Mutating a minibinder against a nuclear transport factor 2 family protein

The target, a nuclear transport factor 2 family protein from Micrococcaceae: MQHEEKSMIEELERARYRAVLHGDHEAFERLCHTELIYGHSGGNRDSRAEYTEKLRTGALSYHAISHSIERITIVGEAALVFGQMSSDLTVNGLSKSMECSFLSIWLQEFGSWKFAAYQPTPLVGAGPFP

The starting binder, 82 residues long: MEEFEKISPEELEKILKENSEEGQEILDAYFDDDGKEYVLKLKSGNRLIEIYISKKSGFDISKVAAILRRYARRNGERRSSR

The two are predicted to dock like this:
Amino acid sequence: MQHEEKSMIEELERARYRAVLHGDHEAFERLCHTELIYGHSGGNRDSRAEYTEKLRTGALSYHAISHSIERITIVGEAALVFGQMSSDLTVNGLSKSMECSFLSIWLQEFGSWKFAAYQPTPLVGAGPFP
Amino acid sequence: MEEFEKISPEELEKILKENSEEGQEILDAYFDDDGKEYVLKLKSGNRLIEIYISKKSGFDISKVAAILRRYARRNGERRSSR
């Protein structure tokens, strides 16, 4: 039923944020579709391998994450998650904070949901791009 | 001897209630020993907000209060203030 699937997607969203907060690249990678495209608020995009390597090496290190899910829409085997998030993190040794709205996409394959796409949009008052 | 000190769930919830903004209700607040993180859950308007803070960053109430204010202003910015 859709209510049960939405609850599962909410749990998976929590799991992915907590994995990156812990720096647990193996847990994060297990949640991800092989074709993951992870967008960053600065406009660059990582593959699954590129993003998990940054977690593994500490090139990305998250210190605090908040989120609020505004809507989950399930269309066939895709779940579209819309929400807002903020994070305090270190990027290559430099401290940063960000506040974004986001779209995340989960795809159902072989009876499980996999994290397949993420794209944030900085909110008004967030730090500018250089 | 133990060098680590963590805020009890009861004290954490009390601190969060004292720093919450209008339209916010603290639902849960605890330290997760397995993940070494503070977990905070609140309702702000109609939104469920979840906040995770790693132990290595340390609990800093002024940072948490700033996060709570940001979500409260996002709800309030849909209304003109007079």

The binder's third strand pairs with the target strand running from His63 to Ser68. To one side lies a target helix bearing Arg14, Arg18, Leu21 and His22; to the other, the binder's second helix reaches across the target's sheet. All structures and outcomes here are computed, and real binding may differ. Each trial mutates the best design so far, called the reference.

The first trial puts methionine in place of Tyr71 and glutamate in place of Arg74, and predicted binding trails the reference. Both sit on the binder's second helix. Methionine cannot make tyrosine's hydrogen bond to target Ser66, and a salt bridge with target Glu99 becomes a meeting of like charges.

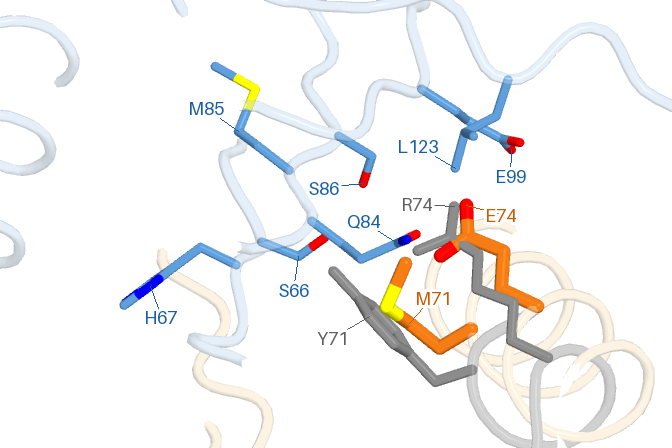
Met71 and Glu74 near target Ser66 and Glu99, with old side chains gray, new ones orange and target residues blue. Throughout, dashed lines are the polar contacts of just the one model drawn; only those that persist from model to model count as bonds in the text.

With proline in place of Lys6 and lysine in place of Ser57, the binder is expected to bind more strongly. Position 6 has no lasting target contact, and loop residue 57 rests against target His63 either way, so the contacts don't explain the gain. This becomes the reference.

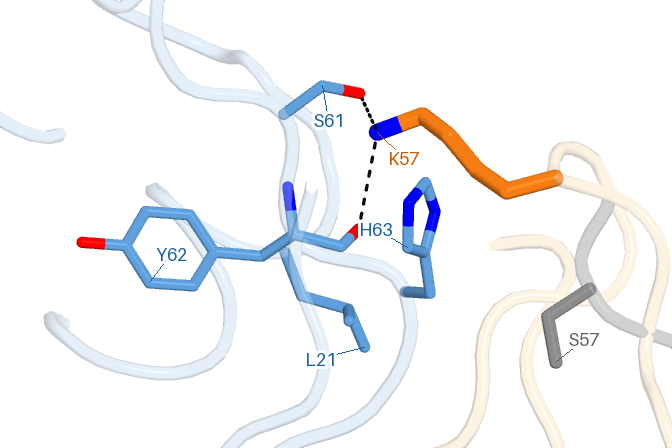
Lysine in place of Ser57, beside target Leu21, Tyr62 and His63.

Next come lysine in place of Glu50 and arginine in place of Lys57, a pair I'd predict to be a heavy loser. Arg57 still touches target His63. Lys50, on the pairing strand, keeps the backbone bond to target His67 but loses the salt bridge to target Arg14, making the charge reversal the likelier cause.

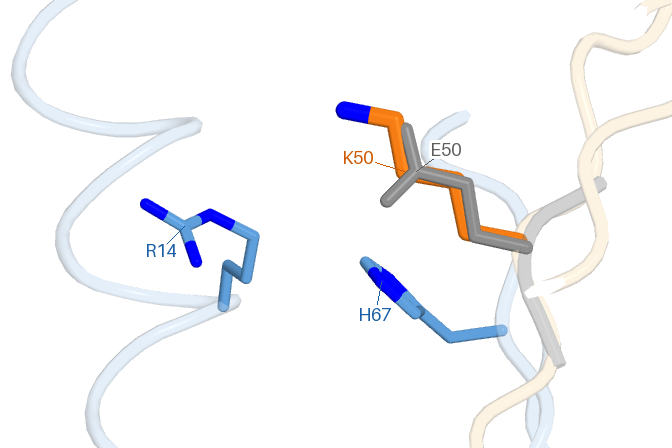
Lysine in place of Glu50, with target Arg14 and His67.

Carrying alanine in place of Ile49 and lysine in place of Ile51, the binder is predicted to be far weaker. Ile49 only grazed the target, while Ile51 lay against target Ser66. The variant has no reliable placement, perhaps because losing both isoleucines, which suit strands well, unsettles the pairing strand.

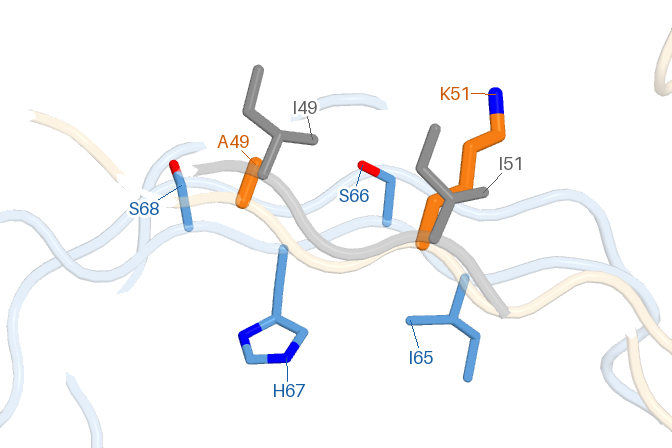
Ala49 and Lys51 opposite target Ile65 through Ser68.

With aspartate in place of Tyr52 and threonine in place of Arg74, computed affinity falls sharply. Tyr52's ring lay against target Arg18, and Arg74 in this reference bonded to target Gln84. Again the binder cannot be placed with confidence, and either loss could be responsible.

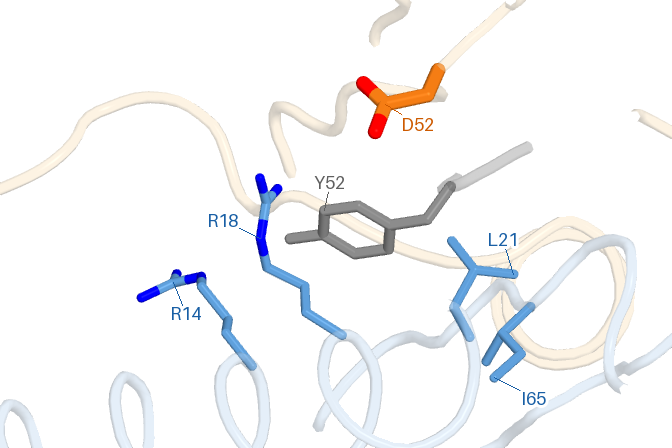
Aspartate in place of Tyr52, laid onto the earlier pose, near target Arg14, Arg18 and Leu21.

Modelled with serine in place of Glu50 and alanine in place of Ser54, the binder seems much weaker. Ala54 preserves serine's contacts with target Leu21 and His63, but Ser50 gives up the salt bridge to target Arg14. Suspicion again falls on the missing acid.

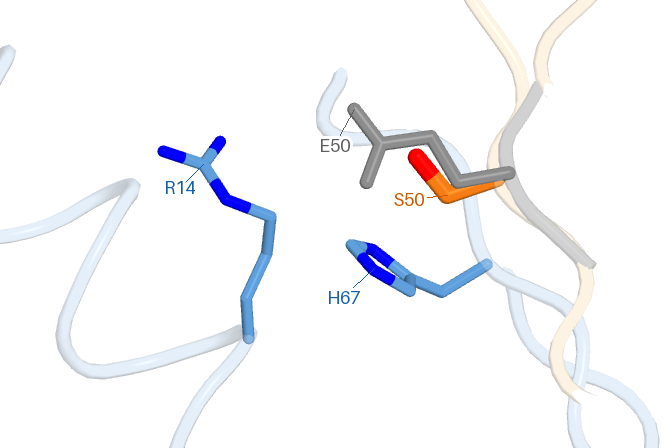
Serine in place of Glu50, with target Arg14 and His67.

With phenylalanine in place of Tyr71, predicted binding resembles the reference, which stays. The hydrogen bond to target Ser66 goes, and the ring settles against target His67, Ser68 and Gln84. In this pose, the new packing apparently makes up for the hydroxyl.

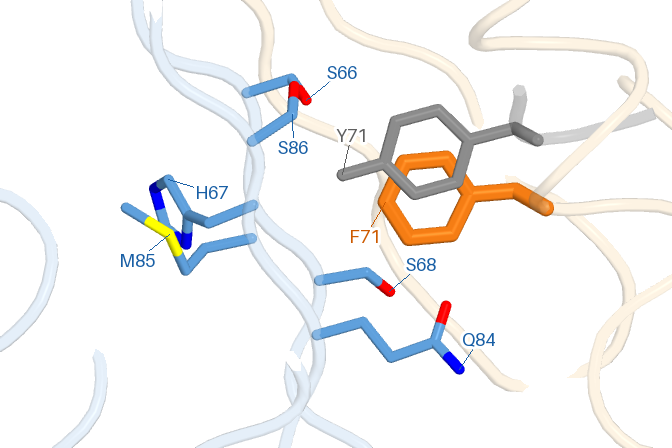
Phenylalanine in place of Tyr71, among target Ser66, His67, Ser68 and Gln84.

Aspartate in place of Glu37 and phenylalanine in place of Tyr52 give a variant expected to bind on par with the reference, which is kept. The shorter acid, on the binder's second strand, loses its salt bridge to target Arg18 but still bonds to His22. Phe52 leans on target Arg14 and Tyr17, suggesting the ring can serve without its hydroxyl.

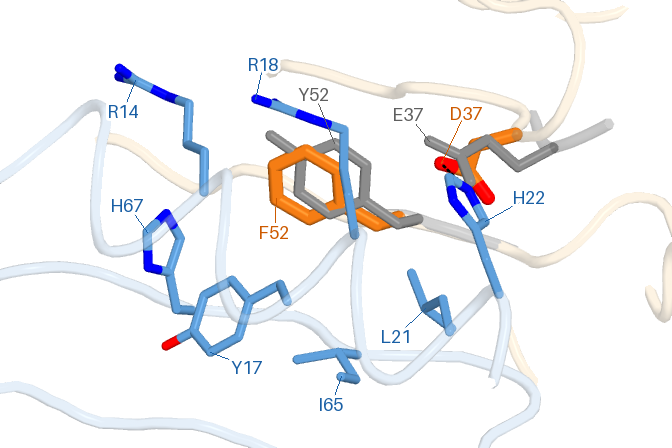
Asp37 and Phe52 facing target Arg14, Tyr17, Arg18 and His22.

Leucine in place of Tyr52 with threonine in place of Ile53 I'd call a large predicted loss. Leu52 touches target Tyr17 instead of Arg18, and Thr53 meets target Ala64, which isoleucine only brushed. Binder residues 54 and 57 stop packing against target His63. Leucine may be a poor substitute for a flat ring, though threonine could share the blame.

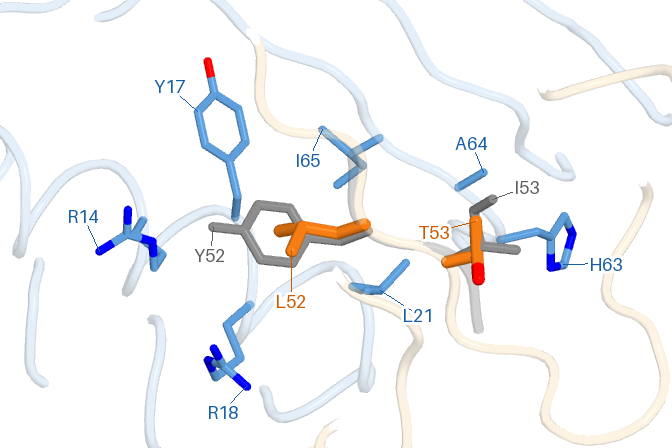
Leu52 and Thr53 near target Tyr17, Arg18 and Ala64.

Carrying only glutamate in place of Tyr52, the binder is predicted to be much weaker. The backbone bond to target Ile65 survives and a hydrogen bond to His67 appears, but the contact with Arg18 is gone. Despite the nearby arginines, this spot seems to want a broad surface more than a negative charge.

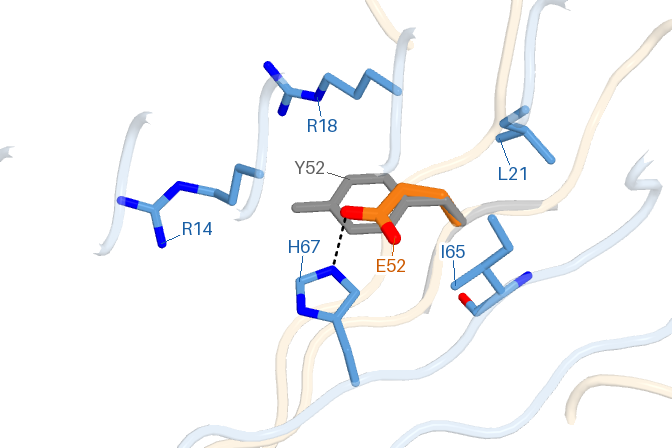
Glutamate in place of Tyr52, with target Arg18, Ile65 and His67.

With asparagine in place of binder Lys63 and methionine in place of Tyr71, computed affinity is about level, and the reference stands. Position 63 lets go of target Asp88, which pairs with binder Arg70 instead. Met71 spreads over target Ala64 to Ser66, Ser86 and Ser87. Methionine's tolerance here hints that Glu74 was the trouble in the first trial.

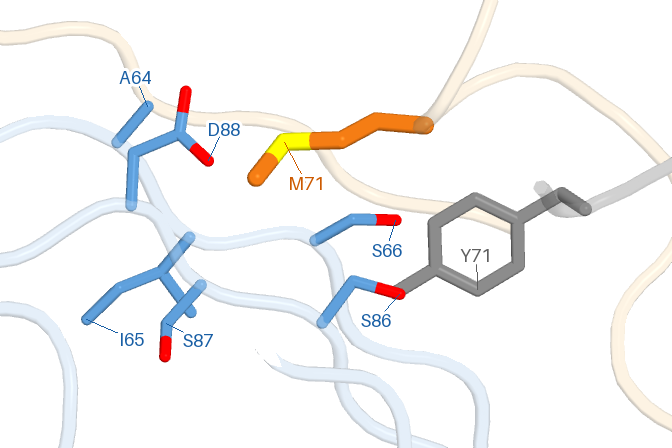
Methionine in place of Tyr71, with the old binder laid onto the new pose, near target Ala64, Ser66 and Ser86.

Modelled with glutamate in place of Gly35 and glutamine in place of Arg74, the binder seems stronger. Glu35, in a loop, makes fuller contact with target His22, while Gln74 keeps a hydrogen bond to target Gln84 without needing a charge. Binder Tyr52 also gains contact with target Tyr17. Neither mutation can be credited alone, and both enter the reference.

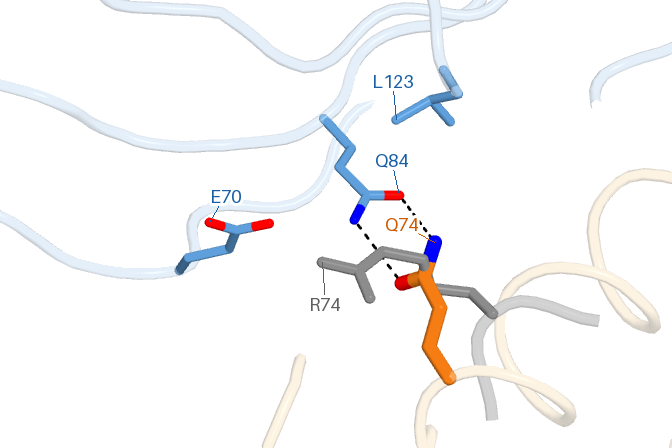
Glutamine in place of Arg74, near target Glu70, Gln84 and Leu123.

With asparagine in place of Ser54, predicted binding falls behind the reference. Both residues touch target His63 and bond to its backbone, so the contacts leave the loss unexplained.

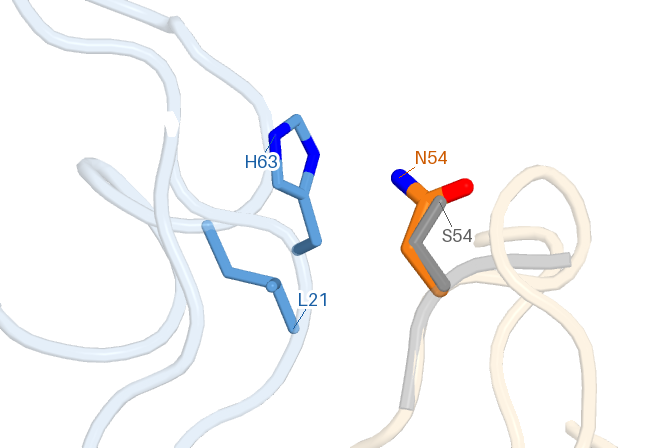
Asparagine in place of Ser54, beside target Leu21 and His63.

Glutamate in place of Tyr52, now on the updated reference, is expected to bind far more weakly. It again trades the ring's packing, here against target Tyr17 and Arg18, for contact with His67. Binder Asp32 also loses its salt bridge to Arg18. The case for an aromatic residue grows.

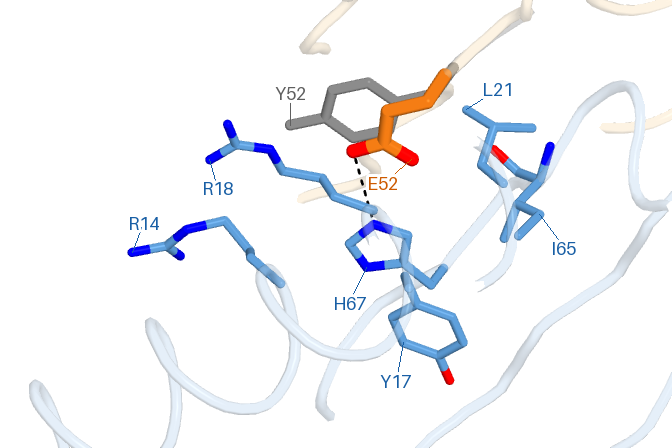
Glutamate in place of Tyr52, near target Tyr17, Arg18 and His67.

Isoleucine in place of Gly58 I'd call a predicted winner. Glycine made no lasting contact from this loop, whereas isoleucine lies against target His63. The pose shifts: binder Lys57 now bonds to the backbone of target Leu21 and Tyr62, while Asp32's salt bridge and Leu48's backbone bond to target Ser68 go. Covering the histidine ring plausibly helps, and this becomes the reference.

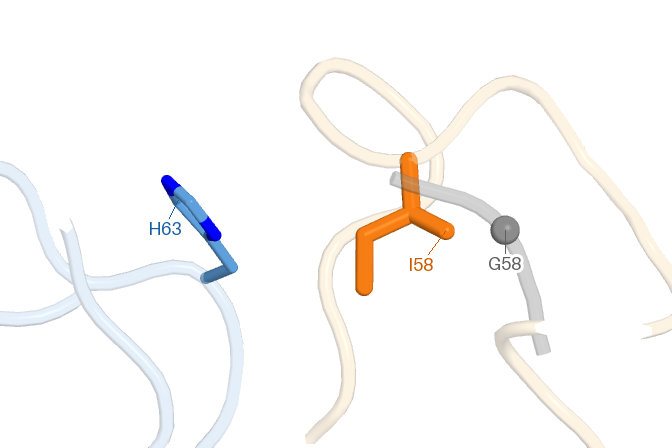
Isoleucine in place of Gly58, with target His63.

Carrying phenylalanine in place of Tyr71 and alanine in place of Arg78, the binder is predicted to be weaker. Position 78 makes no lasting contact. In the shifted pose, Tyr71 hydrogen bonds to target Asp88 and the backbone of Ala64. Phenylalanine keeps the packing but cannot make those bonds, so a hydroxyl that was dispensable earlier may now matter.

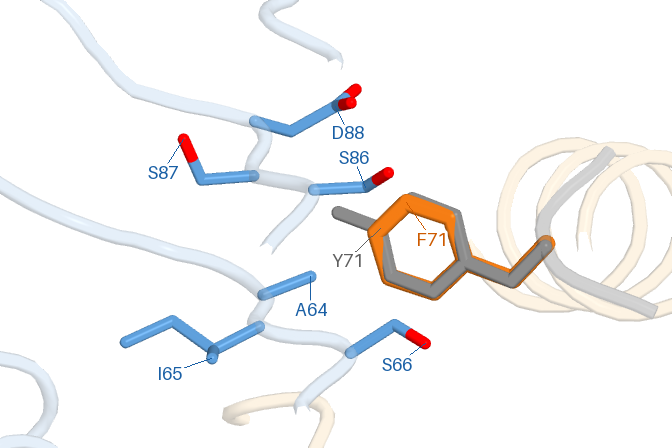
Phenylalanine in place of Tyr71, among target Ala64, Ser66 and Asp88.

With asparagine in place of Ser54 and phenylalanine in place of Tyr71, computed affinity declines. Asn54 gains a bond to the backbone of target Leu21 as binder Lys57 loses its own, and Phe71 again lacks tyrosine's hydrogen bonds. Asparagine fared worse alone earlier, so both may contribute.

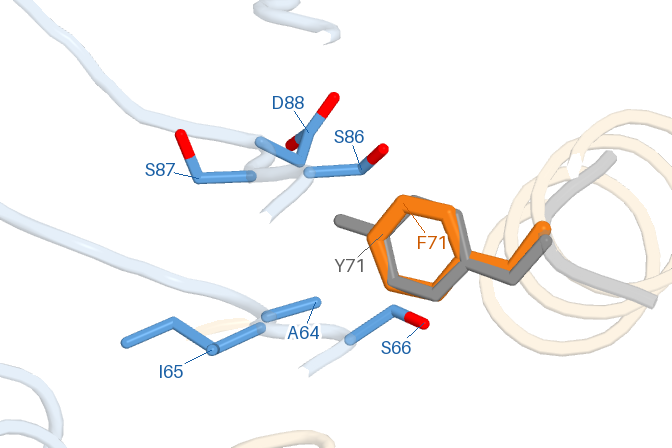
Phe71 in the double mutant, near target Ala64, Ser86 and Asp88.

Modelled with alanine in place of Ile51, the binder seems weaker. Alanine still touches target Ser66, but binder Tyr71 loses contact with target Ser87. Isoleucine's bulk may support both the strand and the neighboring helix.

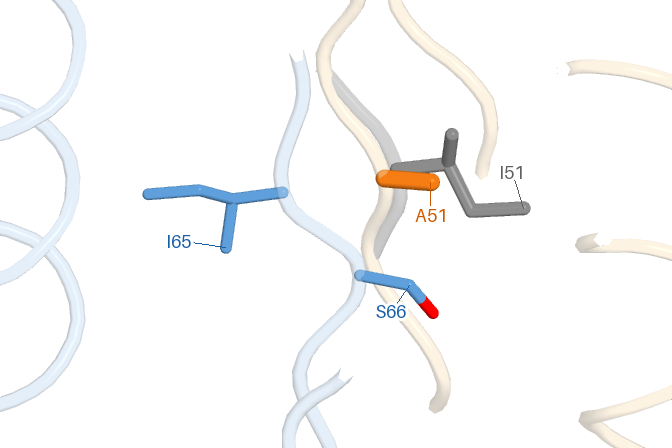
Alanine in place of Ile51, opposite target Ile65 and Ser66.

The best design overall is the reference that gained Ile58, which also carries Pro6, Glu35, Lys57 and Gln74. It has a confidently modelled interface and is predicted to bind far better than the start.

Its sequence: MEEFEPISPEELEKILKENSEEGQEILDAYFDDDEKEYVLKLKSGNRLIEIYISKKKIFDISKVAAILRRYARQNGERRSSR

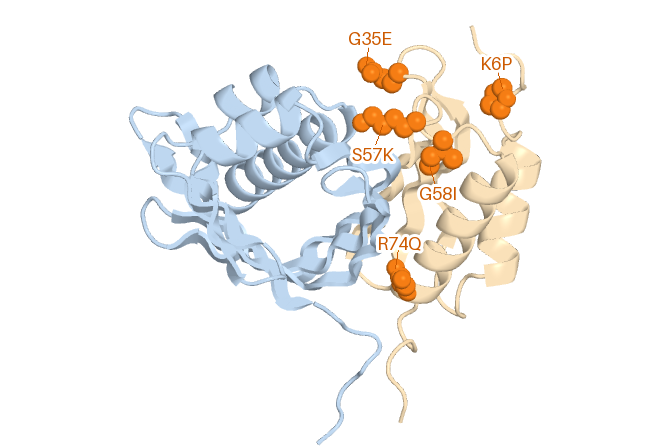
The final complex, target pale blue and binder pale orange, with side chains that differ from the start as orange spheres.

The predictions favor a binder strand paired through positions 50, 52 and 54 with the backbone of target His67, Ile65 and His63. Along it, they favor glutamate at 50 for target Arg14, a bulky hydrophobic residue at 51, an aromatic ring at 52 against target Tyr17, Arg18 and Leu21, and serine over asparagine at 54. Around target His63, isoleucine at 58 is the one gain traced to a single mutation, with Lys57 bonding to nearby target backbone.

Elsewhere, the favored design has an acid at 37 for target Arg18 and His22, while its second helix offers Arg70 and Tyr71 to target Asp88 and Gln74 to target Ser86. The predictions argue most clearly against an acid at 52 or alanine at 51. From paired mutations, they also caution against removing the acid at 50, adding one at 74 near target Glu99, or dropping Tyr71's hydroxyl in the final pose.